# Reshaping a minibinder against a plasmid-related protein

The target is a plasmid-related protein from Pseudomonadota, or possibly one domain of it: MATTPLDFLLQKYGPTMTLEELAVALKRKPGGVRVVLAMRTEEWAISLNSRKIYIGRRVHFPTDAVAELLTGDLIRKGTE

The starting design is a helical minibinder of 94 residues: SKKEKKRRKKVRKEAKKKLKKIIKKGVKEGDYKGMVRETNKIIQKAKKAAHAQIVLMVFYTLSKKYGLDENSDAFDRIVELFEQRIDKLIKAAQ

A model of the two together, with the target as the first chain:
Amino acid sequence: MATTPLDFLLQKYGPTMTLEELAVALKRKPGGVRVVLAMRTEEWAISLNSRKIYIGRRVHFPTDAVAELLTGDLIRKGTE
Amino acid sequence: SKKEKKRRKKVRKEAKKKLKKIIKKGVKEGDYKGMVRETNKIIQKAKKAAHAQIVLMVFYTLSKKYGLDENSDAFDRIVELFEQRIDKLIKAAQ
């Protein structure tokens, strides 16, 4: 039985991810991810922004939100 | 429109000129508060979300070129200011 993206991400990062951890999961540079999130043009970035939480000055992203985008994005974006 | 395409070109050109000077000076002198302040003046002049988005992309490109650390507090604050402005402009257009 294959490990789901959610199970993998939960094992590695726990229930939330920092921006740096999100960037690793997306295989992108953190600054680039930060900029794309601020741009409000990509649907995945809009979705993550709506679910992000702040712990002090540090932004965190629910790990299930990231897994949903990776799974949904791969399936939906496979033809794009 | 043709008029808006010309405006976006002008926005990009002016941002490139101004942000180059601001980022280079800020990094060279270690004046990150001044960099944030001067960049925010440019951010607040954007009248459309598309214009603020263009300026943000210019900022990101020049940050890499002139060595503003993308993990720095200054980079974070500037991107946050862009985010706030873009959100405001999107809501104003609705």

The site centers on a target helix bearing G31, G32, R34, V35, A38 and M39, with R40 and K52 in nearby loops. It thus combines a nonpolar patch with positively charged side chains. The binder meets it mainly through helices 3 and 4. All structures and binding outcomes here are model predictions, and experiments might show something different.

## Q53→R

Binder Q53, in helix 3, rests against target M39 and hydrogen-bonds to its backbone. What happens with arginine here?

The calculation has no clear preference, and the starting design stays. Arginine keeps the interactions with target M39 and also reaches T41, suggesting that another long hydrogen-bond donor can do glutamine's job.

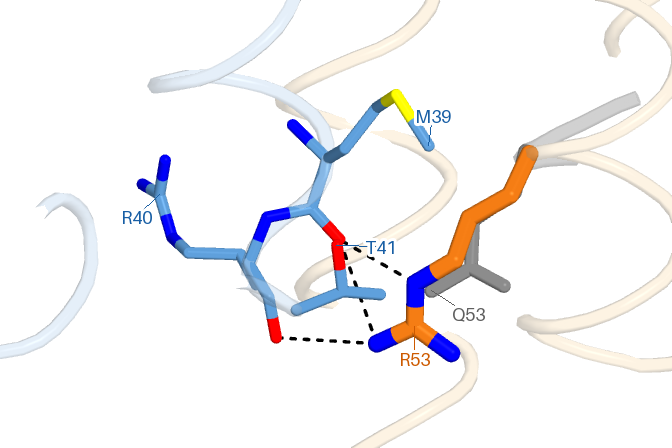
Q53→R beside target M39, R40 and T41, with the old side chain gray, the new one orange and target residues blue. Throughout, dashed lines are the polar contacts of just the one model drawn; only those that persist from model to model count as bonds in the text.

## Q53→L

Leucine is close to glutamine in size but nonpolar. How does it fare against target M39?

The variant is a poorer predicted binder and is set aside. Its placement on the target is uncertain, but leucine's side chain cannot hydrogen-bond to the target backbone, which is a likely cause.

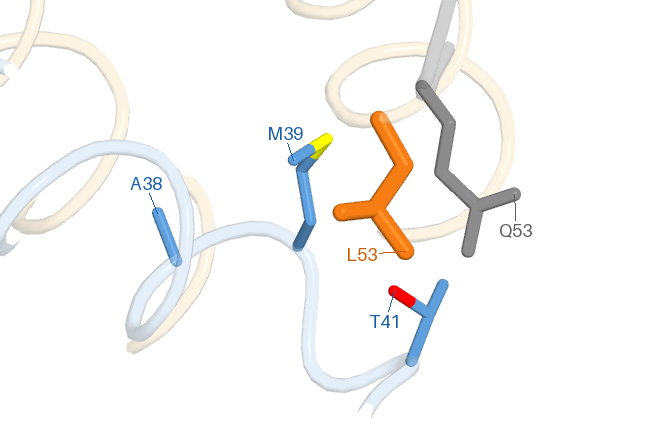
Q53→L near target A38, M39 and T41.

## F75→W

In helix 4, binder F75 lies over target G31 and V35. What does a larger ring do?

Predicted binding is about the same, so phenylalanine remains. Tryptophan adds contact with target R34, while binder E70 leaves target G31 and binder D76 stops packing against R34. The gain and losses may cancel.

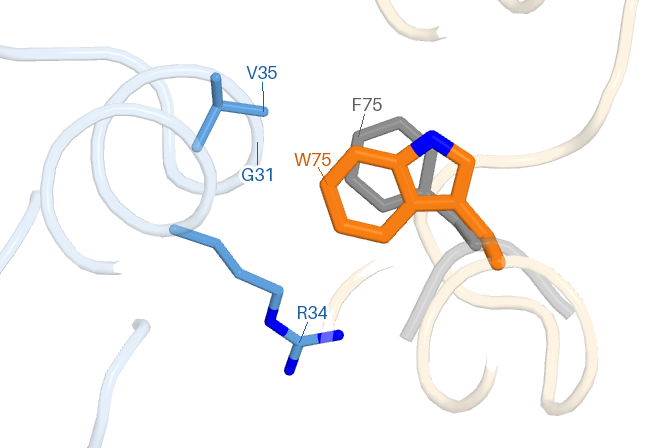
F75→W with target G31, R34 and V35.

## L56→K + F75→W + D76→V

Binder L56, in helix 3, touches target V35, A38 and M39. Binder F75 covers target G31 and V35, and its neighbor D76 forms a salt bridge with target R34. What if all three change?

The calculation strongly disfavors the combination, which yields no reliable bound structure and is dropped. Since F75→W alone is tolerated, suspicion falls on placing lysine's charge against a nonpolar patch, or on losing the salt bridge.

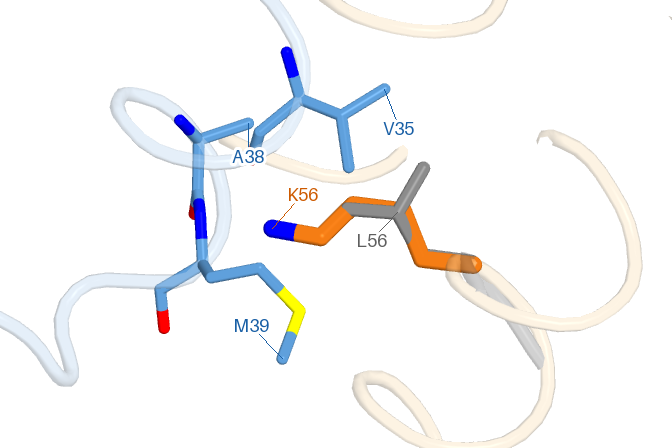
L56→K, overlaid on the earlier design's pose, near target V35, A38 and M39.

## D76→W + V79→A + D87→Y

Along helix 4, binder D76 and D87 form salt bridges with target R34 and R40 respectively, while binder V79 touches target R34 and V35. What follows from making the acids aromatic and shortening the valine?

The result is a comparable predicted binder and is not adopted. W76 reaches target L19 and E20, A79 retains only target R34, and Y87 lies against target R40. New packing may compensate for the lost charge pairs.

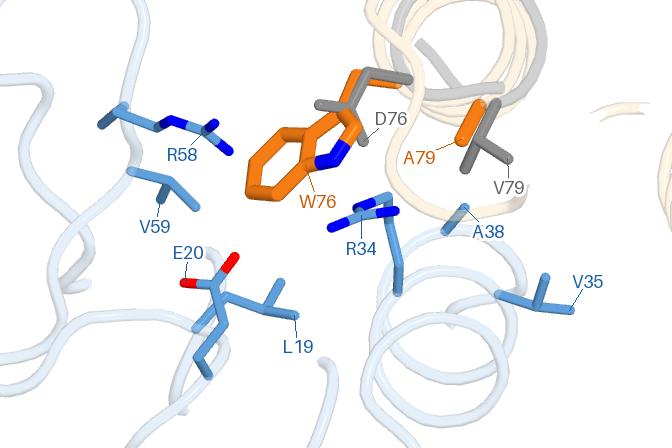
D76→W + V79→A among target residues including L19, E20, R34 and V35.

## N40→K + Q44→M + A46→V

Binder N40 and Q44, in helix 2, and A46, in a loop, have no lasting contact with the target. Does replacing them matter?

This trial is neither favored nor disfavored by the calculation, and the original residues stay. The replacements also make no persistent contact, which probably explains the indifference.

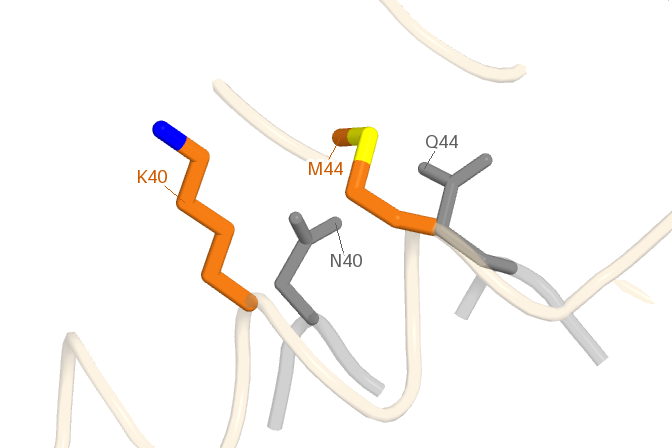
N40→K + Q44→M, with no target residue close enough to draw.

## L56→Y + E70→Y + V79→K

Binder L56 meets target V35, A38 and M39, the binder's loop residue E70 touches target G31, and binder V79 meets target R34 and V35. How do two tyrosines and a lysine compare?

They make a much poorer predicted binder, which is discarded. No dependable complex emerges. Crowding at position 56 or repulsion between K79 and target R34 could be responsible, but the trial cannot separate the substitutions.

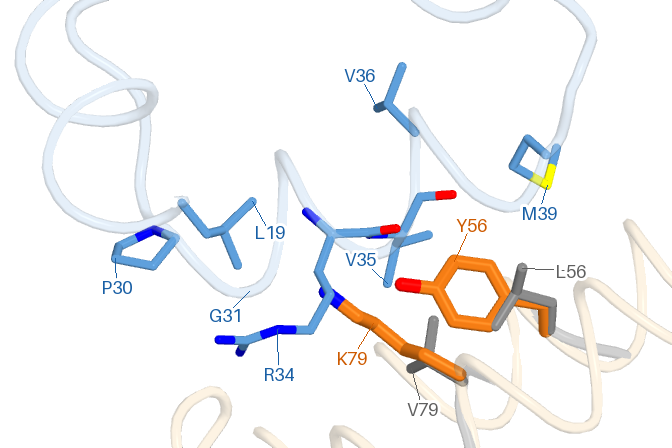
L56→Y + V79→K, overlaid on the earlier pose, near target G31, R34, V35 and M39.

## I86→D

Binder I86, in helix 4, leans against target R40. What comes of offering that arginine an acid?

Aspartate is heavily disfavored by the calculation and is not kept. The bound arrangement is unresolved. Arginine has a hydrocarbon stem as well as a charged tip, and isoleucine may provide packing that aspartate cannot.

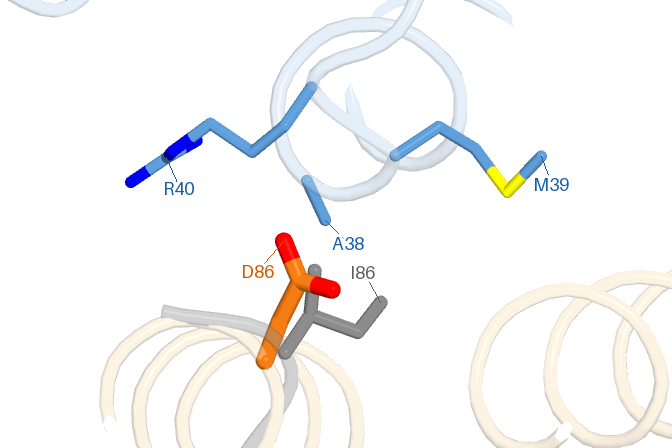
I86→D, overlaid on the earlier pose, beside target A38, M39 and R40.

## I86→M

What if binder I86 instead becomes methionine, leaving a nonpolar side chain next to target R40?

This too is a far poorer predicted binder, with no trustworthy placement, so isoleucine stays. Hydrophobicity alone seems insufficient. Both results suggest that isoleucine's compact, branched shape matters, either at the interface or within the binder's fold.

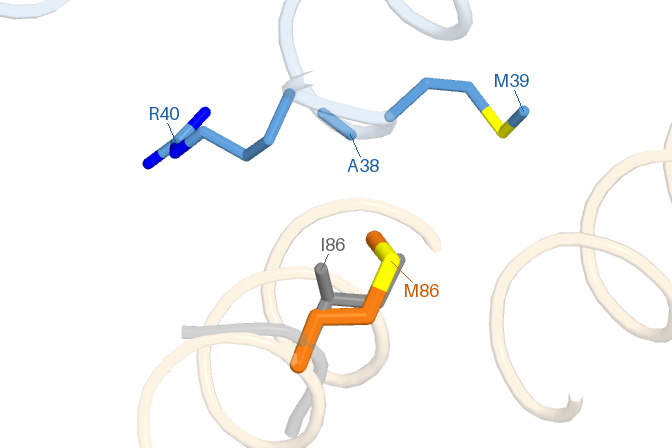
I86→M, overlaid on the earlier pose, beside target A38, M39 and R40.

## D87→L

Binder D87 pairs its charge with target R40. How does leucine serve in its place?

The calculation disfavors it, and aspartate is retained. The complex cannot be modelled with confidence, but an uncompensated loss of the salt bridge is plausible. The tolerated D87→Y offers a different side chain and comes with other substitutions that may offset that loss.

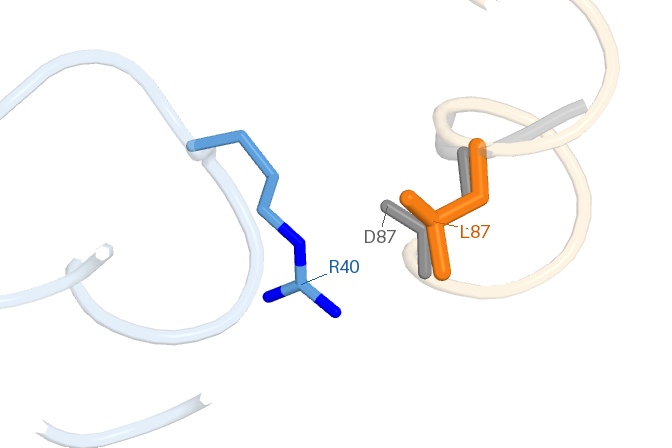
D87→L, overlaid on the earlier pose, next to target R40.

## Q53→I + Y60→D + E83→Y

Binder Q53 bonds to the backbone of target M39. Binder Y60, in helix 3, covers target G31, G32 and V35 and bonds to G32's backbone. Binder E83, in helix 4, touches target A38 and forms salt bridges with R40 and K52. What does replacing all three do?

A far poorer predicted binder results, without a settled position on the target, and it is dropped. Removing polar interactions from both helices may be too costly, though no single substitution can be blamed.

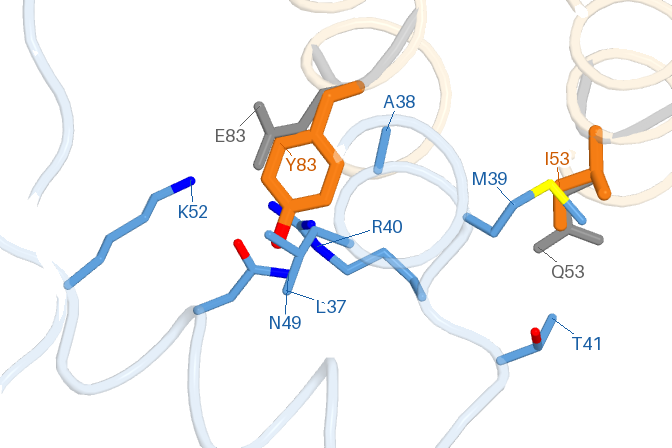
Q53→I + E83→Y, overlaid on the earlier pose, near target A38, M39, R40 and K52.

## Q53→L + L56→Y + E70→Q

Binder Q53 and L56 both touch target M39, with L56 also meeting target V35 and A38. Binder E70 touches target G31. How does this set of replacements fare?

It is strongly disfavored by the calculation and left behind. Its contacts cannot be established. The decline exceeds that of Q53→L alone, so the other substitutions probably add a cost, perhaps through tyrosine's bulk.

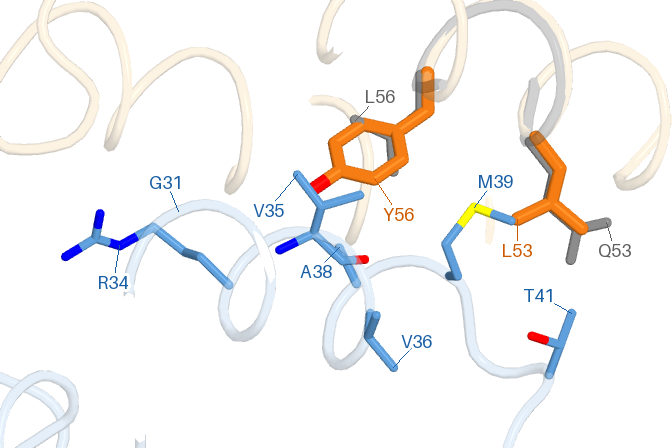
Q53→L + L56→Y, overlaid on the earlier pose, near target V35, A38 and M39.

## F75→V

Binder F75 spans target G31 and V35. What happens when its ring gives way to a small branched side chain?

Valine makes a poorer predicted binder, so F75 stays. The docking is uncertain, but tryptophan's tolerance suggests that reach matters: glycine has no side chain, leaving the binder to fill the space above it.

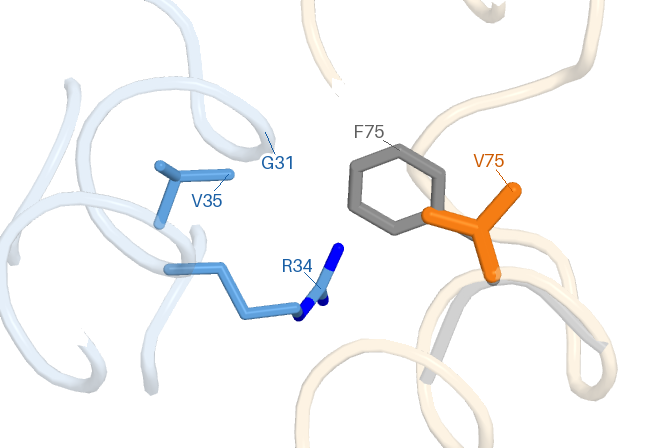
F75→V, overlaid on the earlier pose, with target G31, R34 and V35.

## Y60→H

Binder Y60 lies across target G31, G32 and V35 and hydrogen-bonds to the backbone of G32. What is the effect of histidine's smaller ring?

The variant is a better predicted binder and becomes the best design so far. H60 touches only target V35, and the hydrogen bond is gone, so the contacts do not explain the gain. A compact ring may simply sit more comfortably against the target helix.

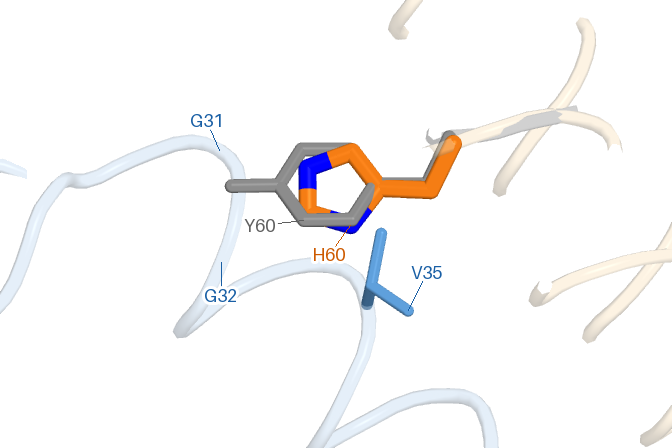
Y60→H beside target G31, G32 and V35.

## Q53→Y + E70→A + E83→K

With H60 in place, binder Q53 still bonds to target M39, binder E70 touches target G31, and binder E83 pairs with target R40 and K52. How do tyrosine, alanine and lysine perform?

The calculation disfavors them by a wide margin, and none is kept. There is no reliable structure to inspect. Lysine may repel the target's positive residues, while tyrosine may be unable to reproduce glutamine's backbone bond.

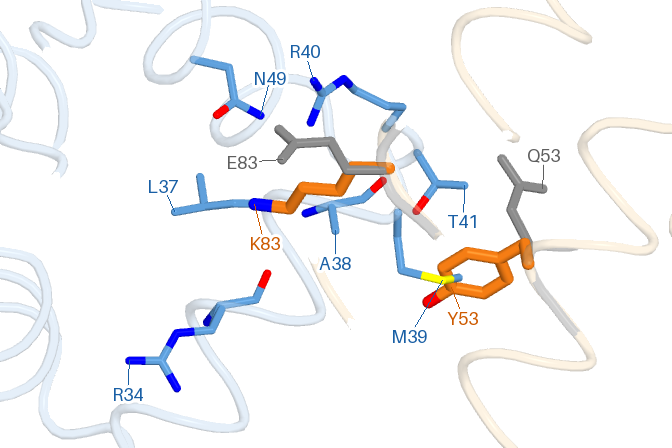
Q53→Y + E83→K, overlaid on the earlier pose, near target A38, M39, R40 and N49.

## H60→M

Binder H60 rests on target V35. What does a flexible, nonpolar methionine do there?

It gives a much poorer predicted binder, so histidine remains. M60 still touches target V35, but binder L56 loses target A38 and binder F75 loses target G31. A ring at position 60, whether histidine or tyrosine, may help seat the surrounding side chains.

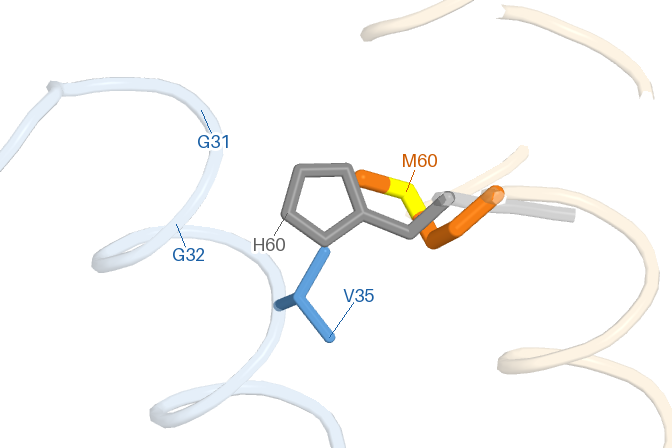
H60→M beside target G31, G32 and V35.

## Q53→Y + F75→A + E83→Y

Binder Q53 engages target M39, binder F75 now touches target G31, R34 and V35, and binder E83 meets target A38, R40 and K52. What results from adding two rings and removing another?

This combination is sharply disfavored by the calculation and is abandoned, its binding mode undefined. The earlier F75→V result makes alanine a suspect, although either tyrosine could contribute.

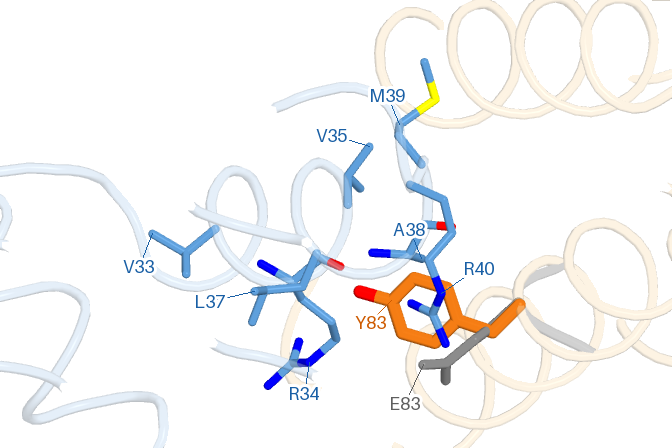
E83→Y, overlaid on the earlier pose, near target R34, L37, A38 and R40.

## E83→W

Binder E83 lies against target A38 and R40, with salt bridges to R40 and K52. How does a large, uncharged tryptophan compare?

The calculation favors it, and W83 joins H60 in the best design so far. Tryptophan contacts target L19, R34, L37, A38, K52, V59 and F61 and hydrogen-bonds to N49. Binder E80 gains a salt bridge with target R34, as does binder D87 with target K52. Meanwhile, binder L56 leaves target V35 and binder E70 leaves target G31. The broader packing and new charge pairs probably outweigh what is lost.

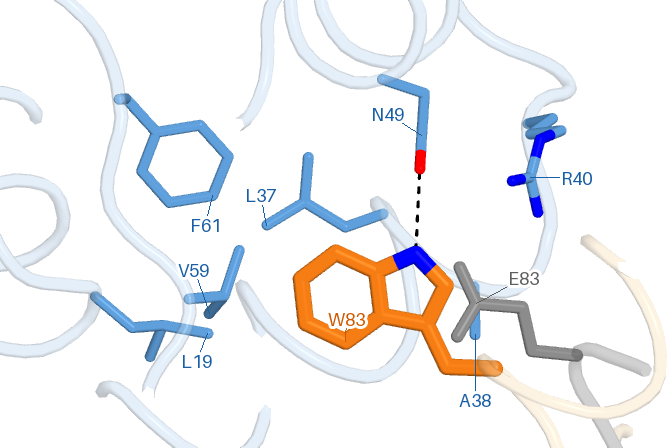
E83→W among target L19, L37, A38, N49, V59 and F61.

## D76→A + W83→D + D87→L

Binder D76 pairs with target R34, binder W83 covers the patch around target L37 and F61, and binder D87 pairs with target R40 and K52. What if the outer acids become nonpolar and the tryptophan becomes an acid?

This is a better predicted binder, and all three substitutions are kept. D83 forms salt bridges with target R40 and K52, makes a backbone hydrogen bond to R40, bonds to N49 and touches A38. A76 rests against target R34, and L87 against target R40. Binder L56 regains target V35, while binder E80 trades its salt bridge for a hydrogen bond to target Y54.

D83 may take over the charge pairing of D87, which would explain why D87→L is acceptable here despite being disfavored alone. The individual contributions remain unknown.

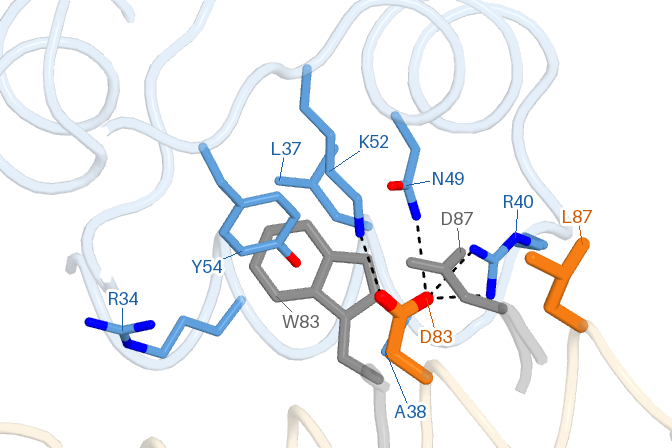
W83→D + D87→L near target A38, R40, N49, K52 and Y54.

## Y60→H + D76→A + E83→D + D87→L

These net substitutions give the best design overall, a far better predicted binder than the start, with a confidently modelled interface: SKKEKKRRKKVRKEAKKKLKKIIKKGVKEGDYKGMVRETNKIIQKAKKAAHAQIVLMVFHTLSKKYGLDENSDAFARIVELFDQRILKLIKAAQ

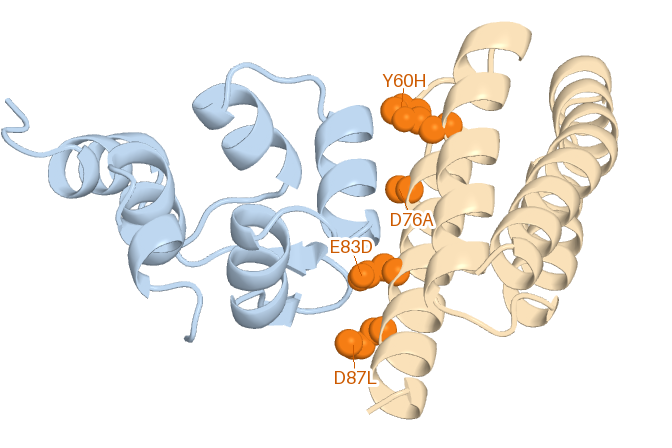
The whole final complex, with the target pale blue, the binder pale orange and side chains that differ from the start as orange spheres.

The predictions favor nonpolar cover for target G31, V35, A38 and M39, supplied by binder L56, M57, V79 and a large aromatic at position 75. Beside that patch, they favor a long hydrogen-bond donor at binder position 53 for the backbone of target M39, and a compact histidine ring at position 60.

Near target R40 and K52, binder position 83 has alternative solutions. Tryptophan packs broadly, while aspartate, together with A76 and L87, gives the most favored design and a network of polar interactions. Binder E80 adds a hydrogen bond to target Y54, and binder L87 and I90 lie against target R40. Not every target arginine appears to need an acidic partner.

The calculations argue against leucine at binder position 53, methionine at 60, a small residue at 75, and aspartate or methionine at 86, even though I86 is not among the final contacts. They also discourage D87→L on its own in the starting design. Lysine or tyrosine at 56 or 83, and lysine at 79, look risky, but that evidence comes only from combined substitutions.